# Shaping a minibinder against Immunity protein 61

The binder covers a patch of Immunity protein 61, from Actinomycetaceae, where loops rich in aromatic side chains lie beside charged residues on helices. It is a 63-residue minibinder that meets this surface mostly through its second helix.

Target sequence: MSLDEPFFEELRLLAESSDALFMRNVFHPRSISISHAGDPVYHVAQLEDGQFAYGESTRNERIFFSFFSPDLDLVTRWFIYQAGESFRWAQRDYPSMYIPCYTYEQRPGYSLVEINKFDYTLQTPDRGILPMLMSDTLTNDYSRTVEFSYVCDIPVRDLLDSFLDPDGRPALEAFIVEE

Starting binder: MIERLERMIKEILSSKNKAFKKRFFRGLANLIDEFEYGFITEEEFLEKLEALLEEFIEELYEQ

Structure prediction before any mutation:
Amino acid sequence: MSLDEPFFEELRLLAESSDALFMRNVFHPRSISISHAGDPVYHVAQLEDGQFAYGESTRNERIFFSFFSPDLDLVTRWFIYQAGESFRWAQRDYPSMYIPCYTYEQRPGYSLVEINKFDYTLQTPDRGILPMLMSDTLTNDYSRTVEFSYVCDIPVRDLLDSFLDPDGRPALEAFIVEE
Amino acid sequence: MIERLERMIKEILSSKNKAFKKRFFRGLANLIDEFEYGFITEEEFLEKLEALLEEFIEELYEQ
Repeated sequence: MSLDEPFFEELRLLAESSDALFMRNVFHPRSISISHAGDPVYHVAQLEDGQFAYGESTRNERIFFSFFSPDLDLVTRWFIYQAGESFRWAQRDYPSMYIPCYTYEQRPGYSLVEINKFDYTLQTPDRGILPMLMSDTLTNDYSRTVEFSYVCDIPVRDLLDSFLDPDGRPALEAFIVEE
Repeated sequence: MIERLERMIKEILSSKNKAFKKRFFRGLANLIDEFEYGFITEEEFLEKLEALLEEFIEELYEQ
């Protein structure tokens, strides 16, 4: 991979800790991909225009990129979110984690902002409108933009550690669901 | 075929497991996004939808 990204170590640790394949430049130029046994394969890539993108693919099919930002931190947080939730779902001994995801569960102080049909960003208290586009059809009130609002400002390493820790420490403890 | 798919959806939605249903809705939303953006055809959407439903039905009975 010709791309030197500040979060290669975090993504490599995610892959190692989840017993997943860590691949560079296999599916796309300037990319990192993580694959558990099975589908999907999770990708982050730097596109020709310089933006970073997150996408998924199945069975060596084309990557559908669904999250874009010039801010690598934002894309990396979303990558870790997706792969981390997949990892936790596979663990028999981990308690359930529920990060709110419906439009009626919007994070207080965070607003969904429609940029184009089906393309959303967030207005946040500290940064205002984030420099991002997330594909979100709001199907049955489900919104990945709502999900992202809960993690969009968590430092990348803390977010990684929180998905790997059974109790969600240090940043996701509030989302652990017992019983 | 449409009746079969509807029955699978109803069965999946009968689960009380919030995380399970969230994963289902995420998968469904991903397929709808791909279709709306023209990434896949209607035929591909229906094929992938059936596969998604079959996968979640299997997981439902493993809970």

Nothing here is measured in the laboratory: all structures and effects on binding are a model's predictions. Each step mutates the working design, the best binder so far, and is compared with it.

## Step 1: Phe20 to Ile, Lys48 to Glu

Q: What happens when binder Phe20 becomes Ile and Lys48 becomes Glu?

A: Predicted binding is weaker, and both are dropped. Ile20 still touches target Trp89, though without an aromatic ring. On the third helix, the charge reversal trades a salt bridge with target Glu61 for one with Arg59. Either mutation could be responsible.

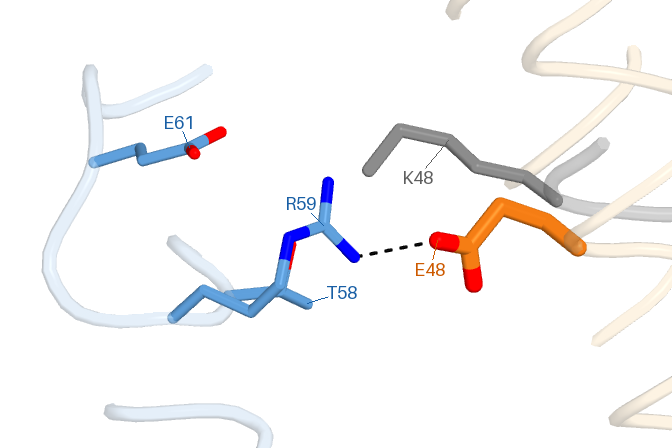
Lys48 to Glu near target Thr58, Arg59 and Glu61, with the old side chain gray, the new one orange and target residues blue. Only one of the repeated predictions is pictured each time, with dashes for its possible hydrogen bonds; only those that persist from model to model count as bonds in the text.

## Step 2: Phe39 to Asn

Q: How does the binder fare with Phe39 to Asn, in the loop after its second helix?

A: The mutation weakens predicted binding and is discarded. Phe39 lies against target Arg62, Ile63 and Phe64, and its backbone hydrogen-bonds to Arg62. Asn reaches only Phe64, probably being too small and polar to cover this stretch.

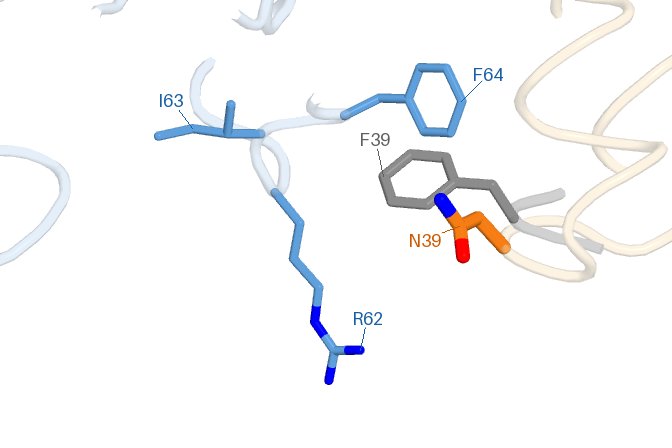
Phe39 to Asn beside target Arg62, Ile63 and Phe64.

## Step 3: Phe39 to Arg, Lys48 to Ile

Q: And Phe39 to Arg, together with Lys48 to Ile?

A: Predicted binding is much weaker, so neither stays. Arg39 keeps only target Phe64 and may sit poorly near the like-charged Arg62. Ile48 cannot form the salt bridge to target Glu61, and binder Ile32 loses target Thr137. The blame cannot be divided.

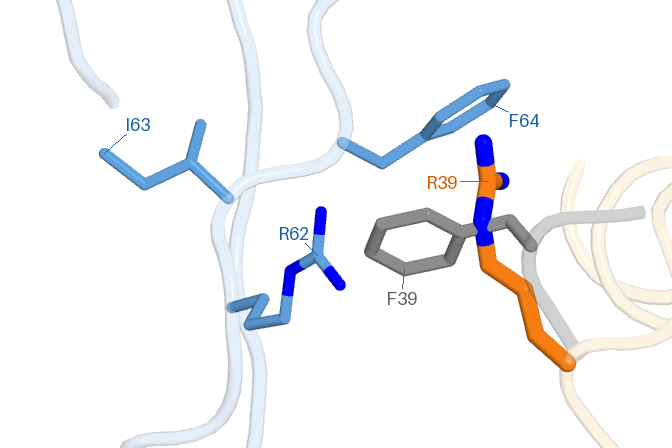
Phe39 to Arg with target Arg62, Ile63 and Phe64.

## Step 4: Phe20 to His, Ala29 to Gly

Q: What follows from Phe20 to His and Ala29 to Gly, both on the second helix?

A: The pair is rejected, with weaker predicted binding. His20 still meets target Trp89 but is more polar. Gly29 lacks the methyl group that rested on target Tyr142 and only grazes Thr137 and Arg144. Glycine may also loosen the helix.

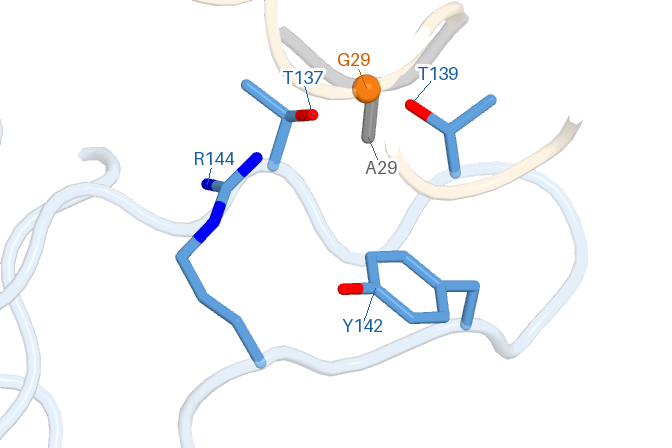
Ala29 to Gly among target Thr137, Thr139, Tyr142 and Arg144.

## Step 5: Phe25 to Tyr

Q: What does a hydroxyl do, added by mutating Phe25 to Tyr?

A: Predicted binding is about the same, and Phe stays. Either ring sits against target Tyr102, Asn140 and Tyr142, and the hydroxyl finds no hydrogen-bond partner on the target.

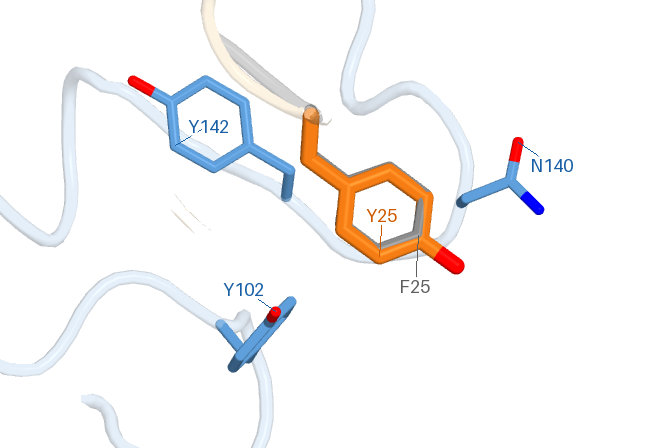
Phe25 to Tyr against target Tyr102, Asn140 and Tyr142.

## Step 6: Lys18 to Arg, Phe39 to Leu

Q: Where do Lys18 to Arg and Phe39 to Leu take the design?

A: To much weaker predicted binding; both are set aside. Arg18 stays on target Tyr98, adding a hydrogen bond to it and a salt bridge to Glu105. Leu39, however, loses target Arg62 and Ile63, while binder Glu34 and Tyr37 lose target Phe64 and Ser135, respectively. The losses cluster near position 39, hinting that a greasy side chain is not enough there.

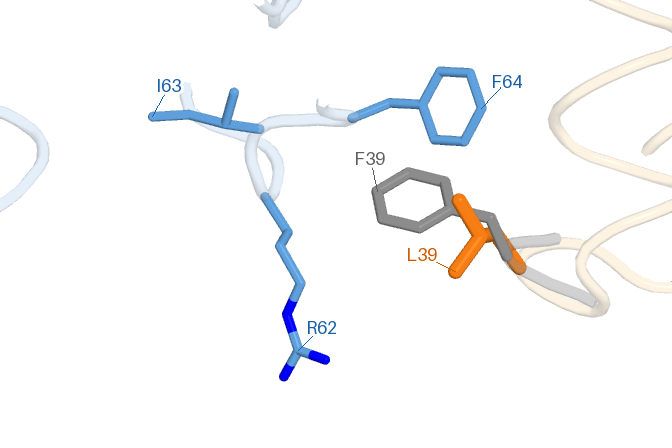
Phe39 to Leu next to target Arg62, Ile63 and Phe64.

## Step 7: Lys22 to Tyr, Ala29 to Phe

Q: What comes of Lys22 to Tyr with Ala29 to Phe?

A: Predicted binding is far weaker, and the working design stands. Lys22 normally pairs with target Glu85 and Glu147, hydrogen-bonds to Tyr81 and the Ile99 backbone, and runs along Tyr98 and Cys101. The mutant cannot be placed reliably, so its contacts are unknown. Lost charge at 22 and crowding at 29 are both plausible causes.

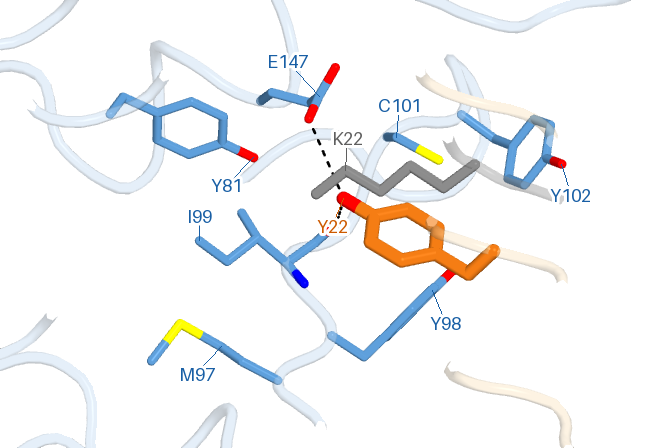
Lys22 to Tyr amid target Tyr81, Tyr98, Ile99, Cys101 and Glu147.

## Step 8: Tyr37 to Ile

Q: At the end of the second helix, what is the effect of Tyr37 to Ile?

A: Predicted binding hardly moves, and Tyr is retained. Ile keeps target Phe64 but gives up Phe118, Ser135 and the hydrogen bonds to Asp119 and the Phe118 backbone. Binder Ile32 also loses target Thr137. The contacts do not explain why this costs so little.

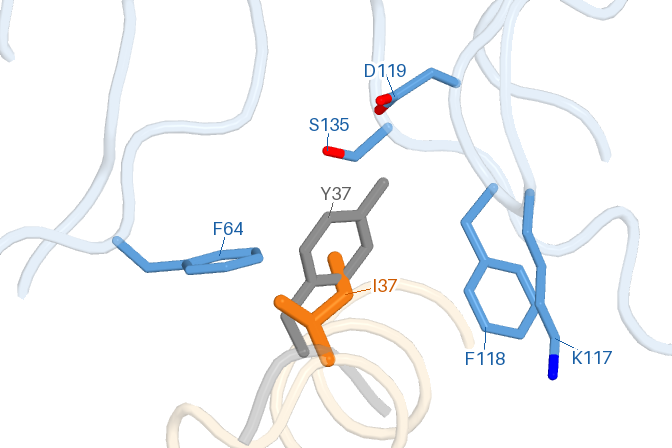
Tyr37 to Ile near target Phe64, Phe118, Asp119 and Ser135.

## Step 9: Ala19 to Val

Q: Near the start of that helix, what about Ala19 to Val?

A: Predicted binding is stronger, and Val19 joins the working design. Ala only brushes target Trp89 and Met97, whereas Val rests against Tyr98. Its extra methyl groups probably fill spare room beside the aromatic ring.

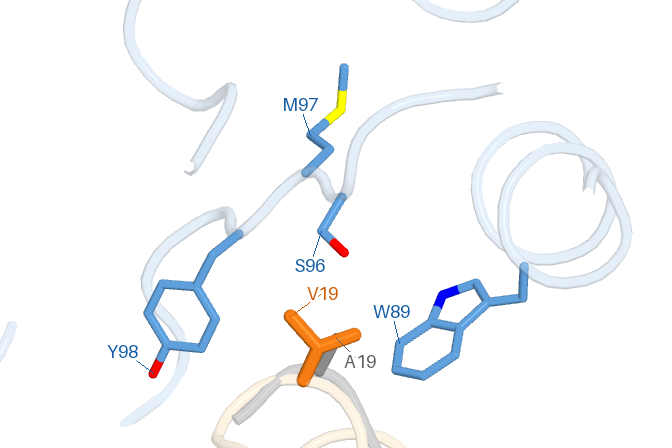
Ala19 to Val by target Trp89, Met97 and Tyr98.

## Step 10: Lys22 to Asp

Q: How does the design respond to Lys22 to Asp?

A: With far weaker predicted binding, so Lys stays. No trustworthy arrangement of the complex emerges. Asp is presumably too short for the lysine's hydrogen bonds and brings negative charge toward target Glu85 and Glu147. This time the cost belongs to position 22 alone.

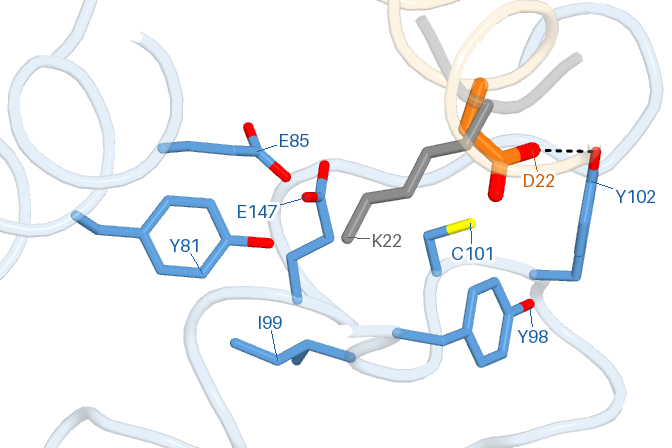
Lys22 to Asp near target Tyr81, Glu85, Ile99 and Glu147.

## Step 11: Lys18 to Ile, Asn30 to His

Q: What do Lys18 to Ile and Asn30 to His do together?

A: They leave predicted binding essentially level and are not adopted. Ile18 lies on target Tyr98 as Lys did. His30 exchanges a hydrogen bond to target Arg144 for contact with Glu56, and binder Arg26 loses target Tyr142. Either these interactions matter little or the changes offset each other.

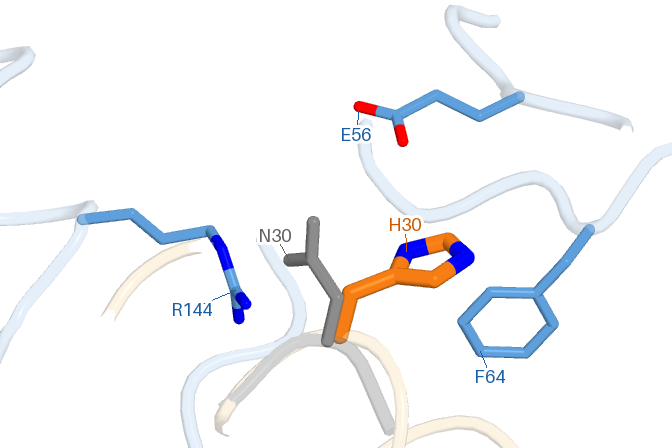
Asn30 to His with target Glu56, Phe64 and Arg144.

## Step 12: Phe25 to Leu, Glu34 to Arg

Q: What results from Phe25 to Leu plus Glu34 to Arg?

A: The pair strengthens predicted binding and is carried forward. Leu25 keeps target Tyr102, Asn140 and Tyr142, so a ring seems unnecessary there. Arg34 stays on target Phe64 and gains a salt bridge to Glu56, although binder Phe39 loses its backbone hydrogen bond to target Arg62. The new charge pairing may help, but neither mutation is tested alone.

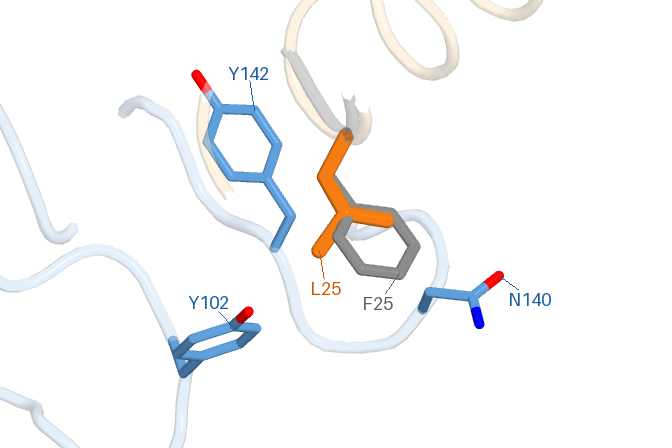
Phe25 to Leu against target Tyr102, Asn140 and Tyr142.

## Step 13: Lys48 to His

Q: Back on the third helix, how does Lys48 to His compare?

A: There is no real change in predicted binding, and Lys remains. His loses the salt bridge to target Glu61 and only skims Arg59. That bridge appears dispensable, so its loss alone is an unlikely explanation for steps 1 and 3.

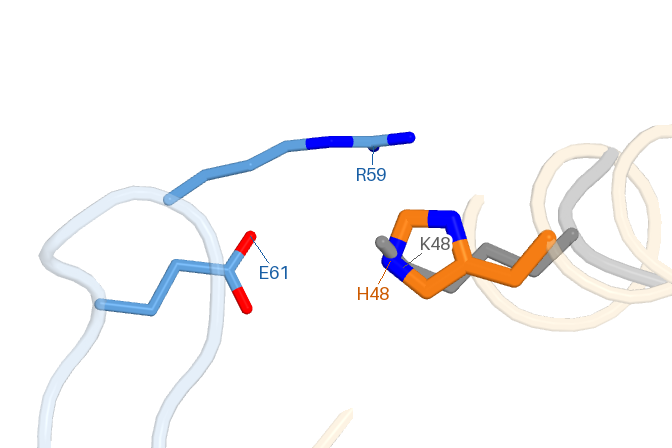
Lys48 to His near target Arg59 and Glu61.

## Step 14: Lys18 to Arg

Q: What does Lys18 to Arg do by itself?

A: Predicted binding is about as before, so it is not kept. Arg stays against target Tyr98 and adds a salt bridge and backbone hydrogen bond with the terminal Glu179, which binder Val19 now touches too. A chain end may be too mobile to reward such contacts. The result also points toward Leu39 as the problem in step 6, though the background differs.

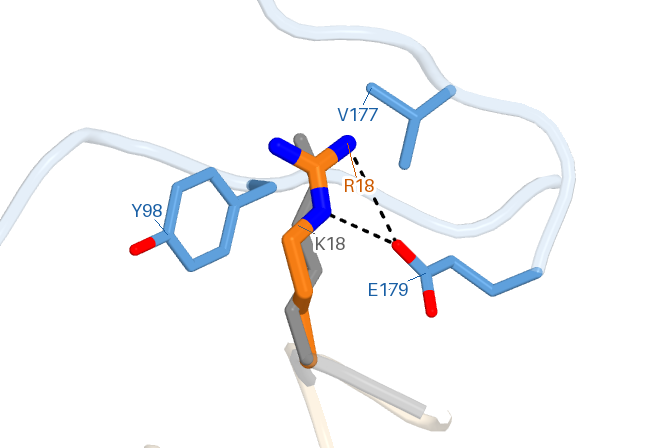
Lys18 to Arg with target Tyr98, Val177 and Glu179.

## Step 15: Ala29 to Leu, Arg34 to Tyr

Q: What is the outcome of Ala29 to Leu with Arg34 to Tyr?

A: Much weaker predicted binding rules out the pair. Leu29 touches target Thr139 as well as Tyr142, but binder Leu25, Arg26 and Leu28 lose target Asn140, Tyr142 and Thr139, respectively, as though the added bulk shifts the helix. Tyr34 meets target Thr58 and Phe64 and replaces the Glu56 salt bridge with a hydrogen bond to that residue's backbone. Both mutations may contribute.

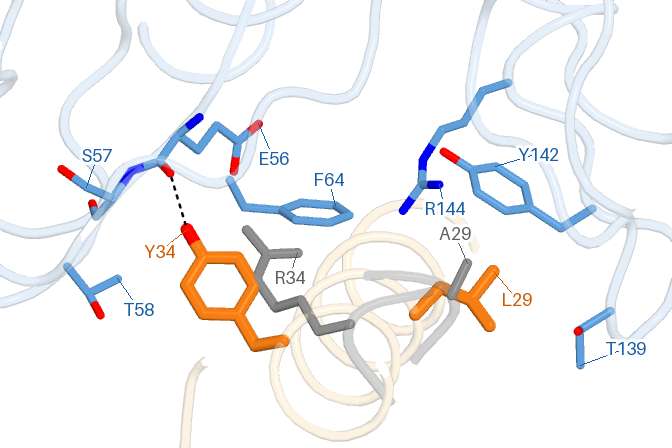
Arg34 to Tyr and Ala29 to Leu near target Glu56, Thr58, Phe64, Thr139 and Tyr142.

## Step 16: Asp33 to Leu, Tyr37 to Lys

Q: How do Asp33 to Leu and Tyr37 to Lys, a helical turn apart, work out?

A: Predicted binding becomes stronger, and both enter the working design. Position 33 gives up a hydrogen bond to target Thr137 and a salt bridge to Arg144, while Leu nestles among Phe64, Phe118, Ser135, Asp136 and Thr137. Lys37 leaves target Phe118, keeps Phe64 and the Ser135 hydrogen bond, and forms a salt bridge with Asp119.

Binder Phe39 regains its backbone bond to target Arg62, while Leu28 loses target Thr139. Burying leucine between aromatic rings may cost less than stripping water from aspartate, but the gain belongs to the pair.

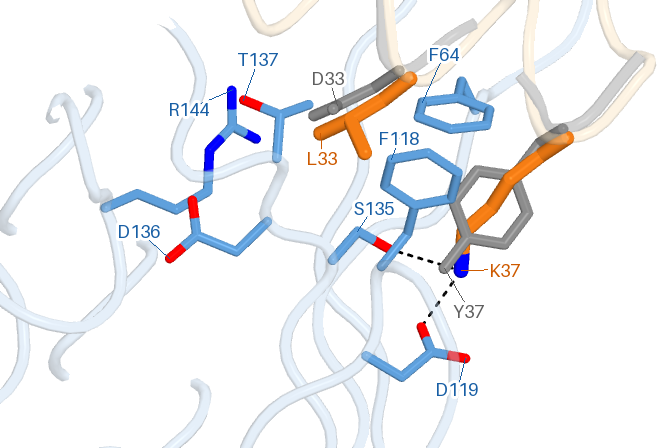
Asp33 to Leu and Tyr37 to Lys among target Phe64, Phe118, Asp119, Ser135, Thr137 and Arg144.

## Step 17: Lys21 to His, Phe39 to Trp

Q: What changes with Lys21 to His and Phe39 to Trp?

A: Predicted binding turns weaker, and both are left behind. Position 21 only grazes target Tyr102 either way. Trp39 still covers target Arg62, Ile63 and Phe64 but loses the backbone hydrogen bond. Step 12 tolerates that loss, so the larger ring's fit may matter more, and His21 cannot be excluded.

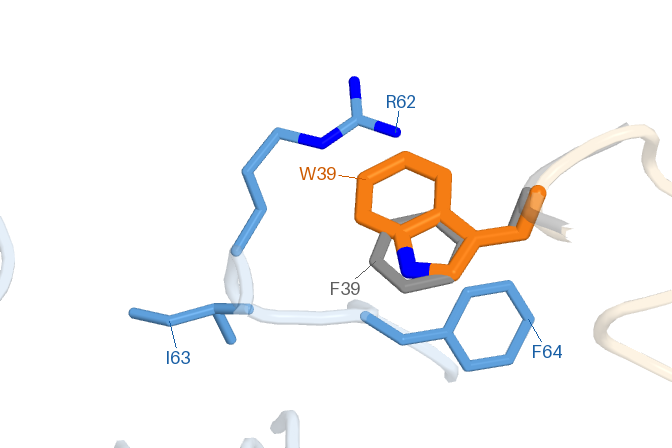
Phe39 to Trp over target Arg62, Ile63 and Phe64.

## Step 18: Phe35 to Tyr, Glu36 to Val

Q: What do Phe35 to Tyr and Glu36 to Val bring?

A: Predicted binding is practically unchanged, and neither is kept. Position 35 has no lasting contact with the target in either form. Val36 touches target Phe118 as Glu did, while binder Leu33 loses that ring.

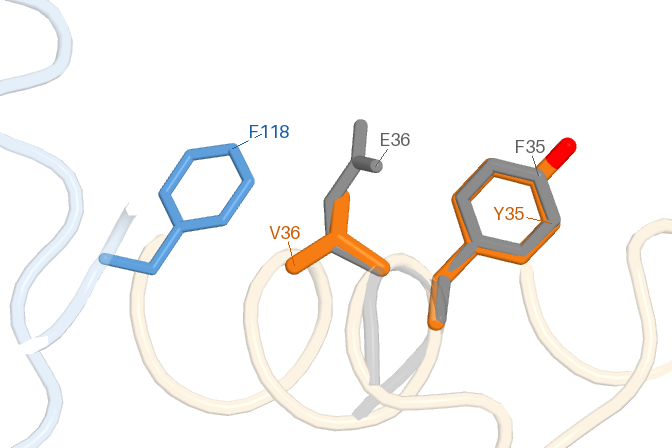
Glu36 to Val and Phe35 to Tyr, with target Phe118.

## The resulting design

The best design comes from step 16 and carries Ala19 to Val, Phe25 to Leu, Asp33 to Leu, Glu34 to Arg and Tyr37 to Lys. Its predicted binding is far stronger than the starting binder's, and its interface is modelled with confidence.

Final binder: MIERLERMIKEILSSKNKVFKKRFLRGLANLILRFEKGFITEEEFLEKLEALLEEFIEELYEQ

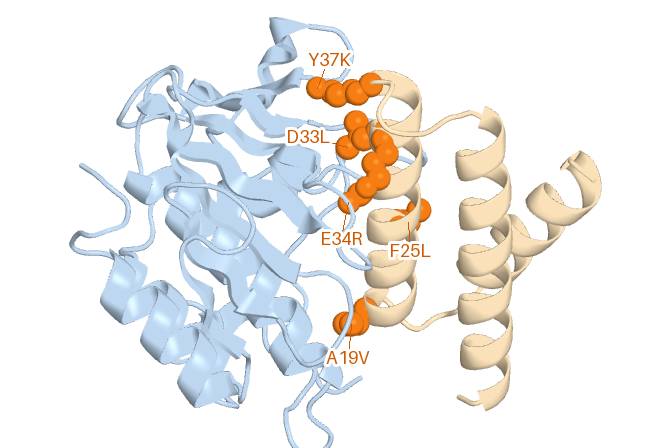
The whole final complex, with the target pale blue, the binder pale orange and side chains that differ from the start as orange spheres.

## What this target wants

The predictions favor a long, positive side chain at binder position 22, where Lys joins Arg26 in pairing with target Glu85 and Glu147. They also favor Phe39 across target Arg62 to Phe64, since every variant replacing it fares worse.

Along the second helix, moderate hydrophobic side chains are preferred: Val19 against target Trp89 and Tyr98, Leu25 by Tyr102 and Tyr142, and Leu33 between Phe64 and Phe118. The leucines are supported only in pairs, Leu33 with Lys37, which reaches target Asp119, and Leu25 with Arg34, whose bridge to target Glu56 is absent from the final model.

The predictions argue against negative charge at 22 and, less directly, against glycine or bulk in place of Ala29 and against replacing Phe20. Positions 18, 35, 36 and 48 look more forgiving, and extra polar contacts at 18 bring no predicted gain.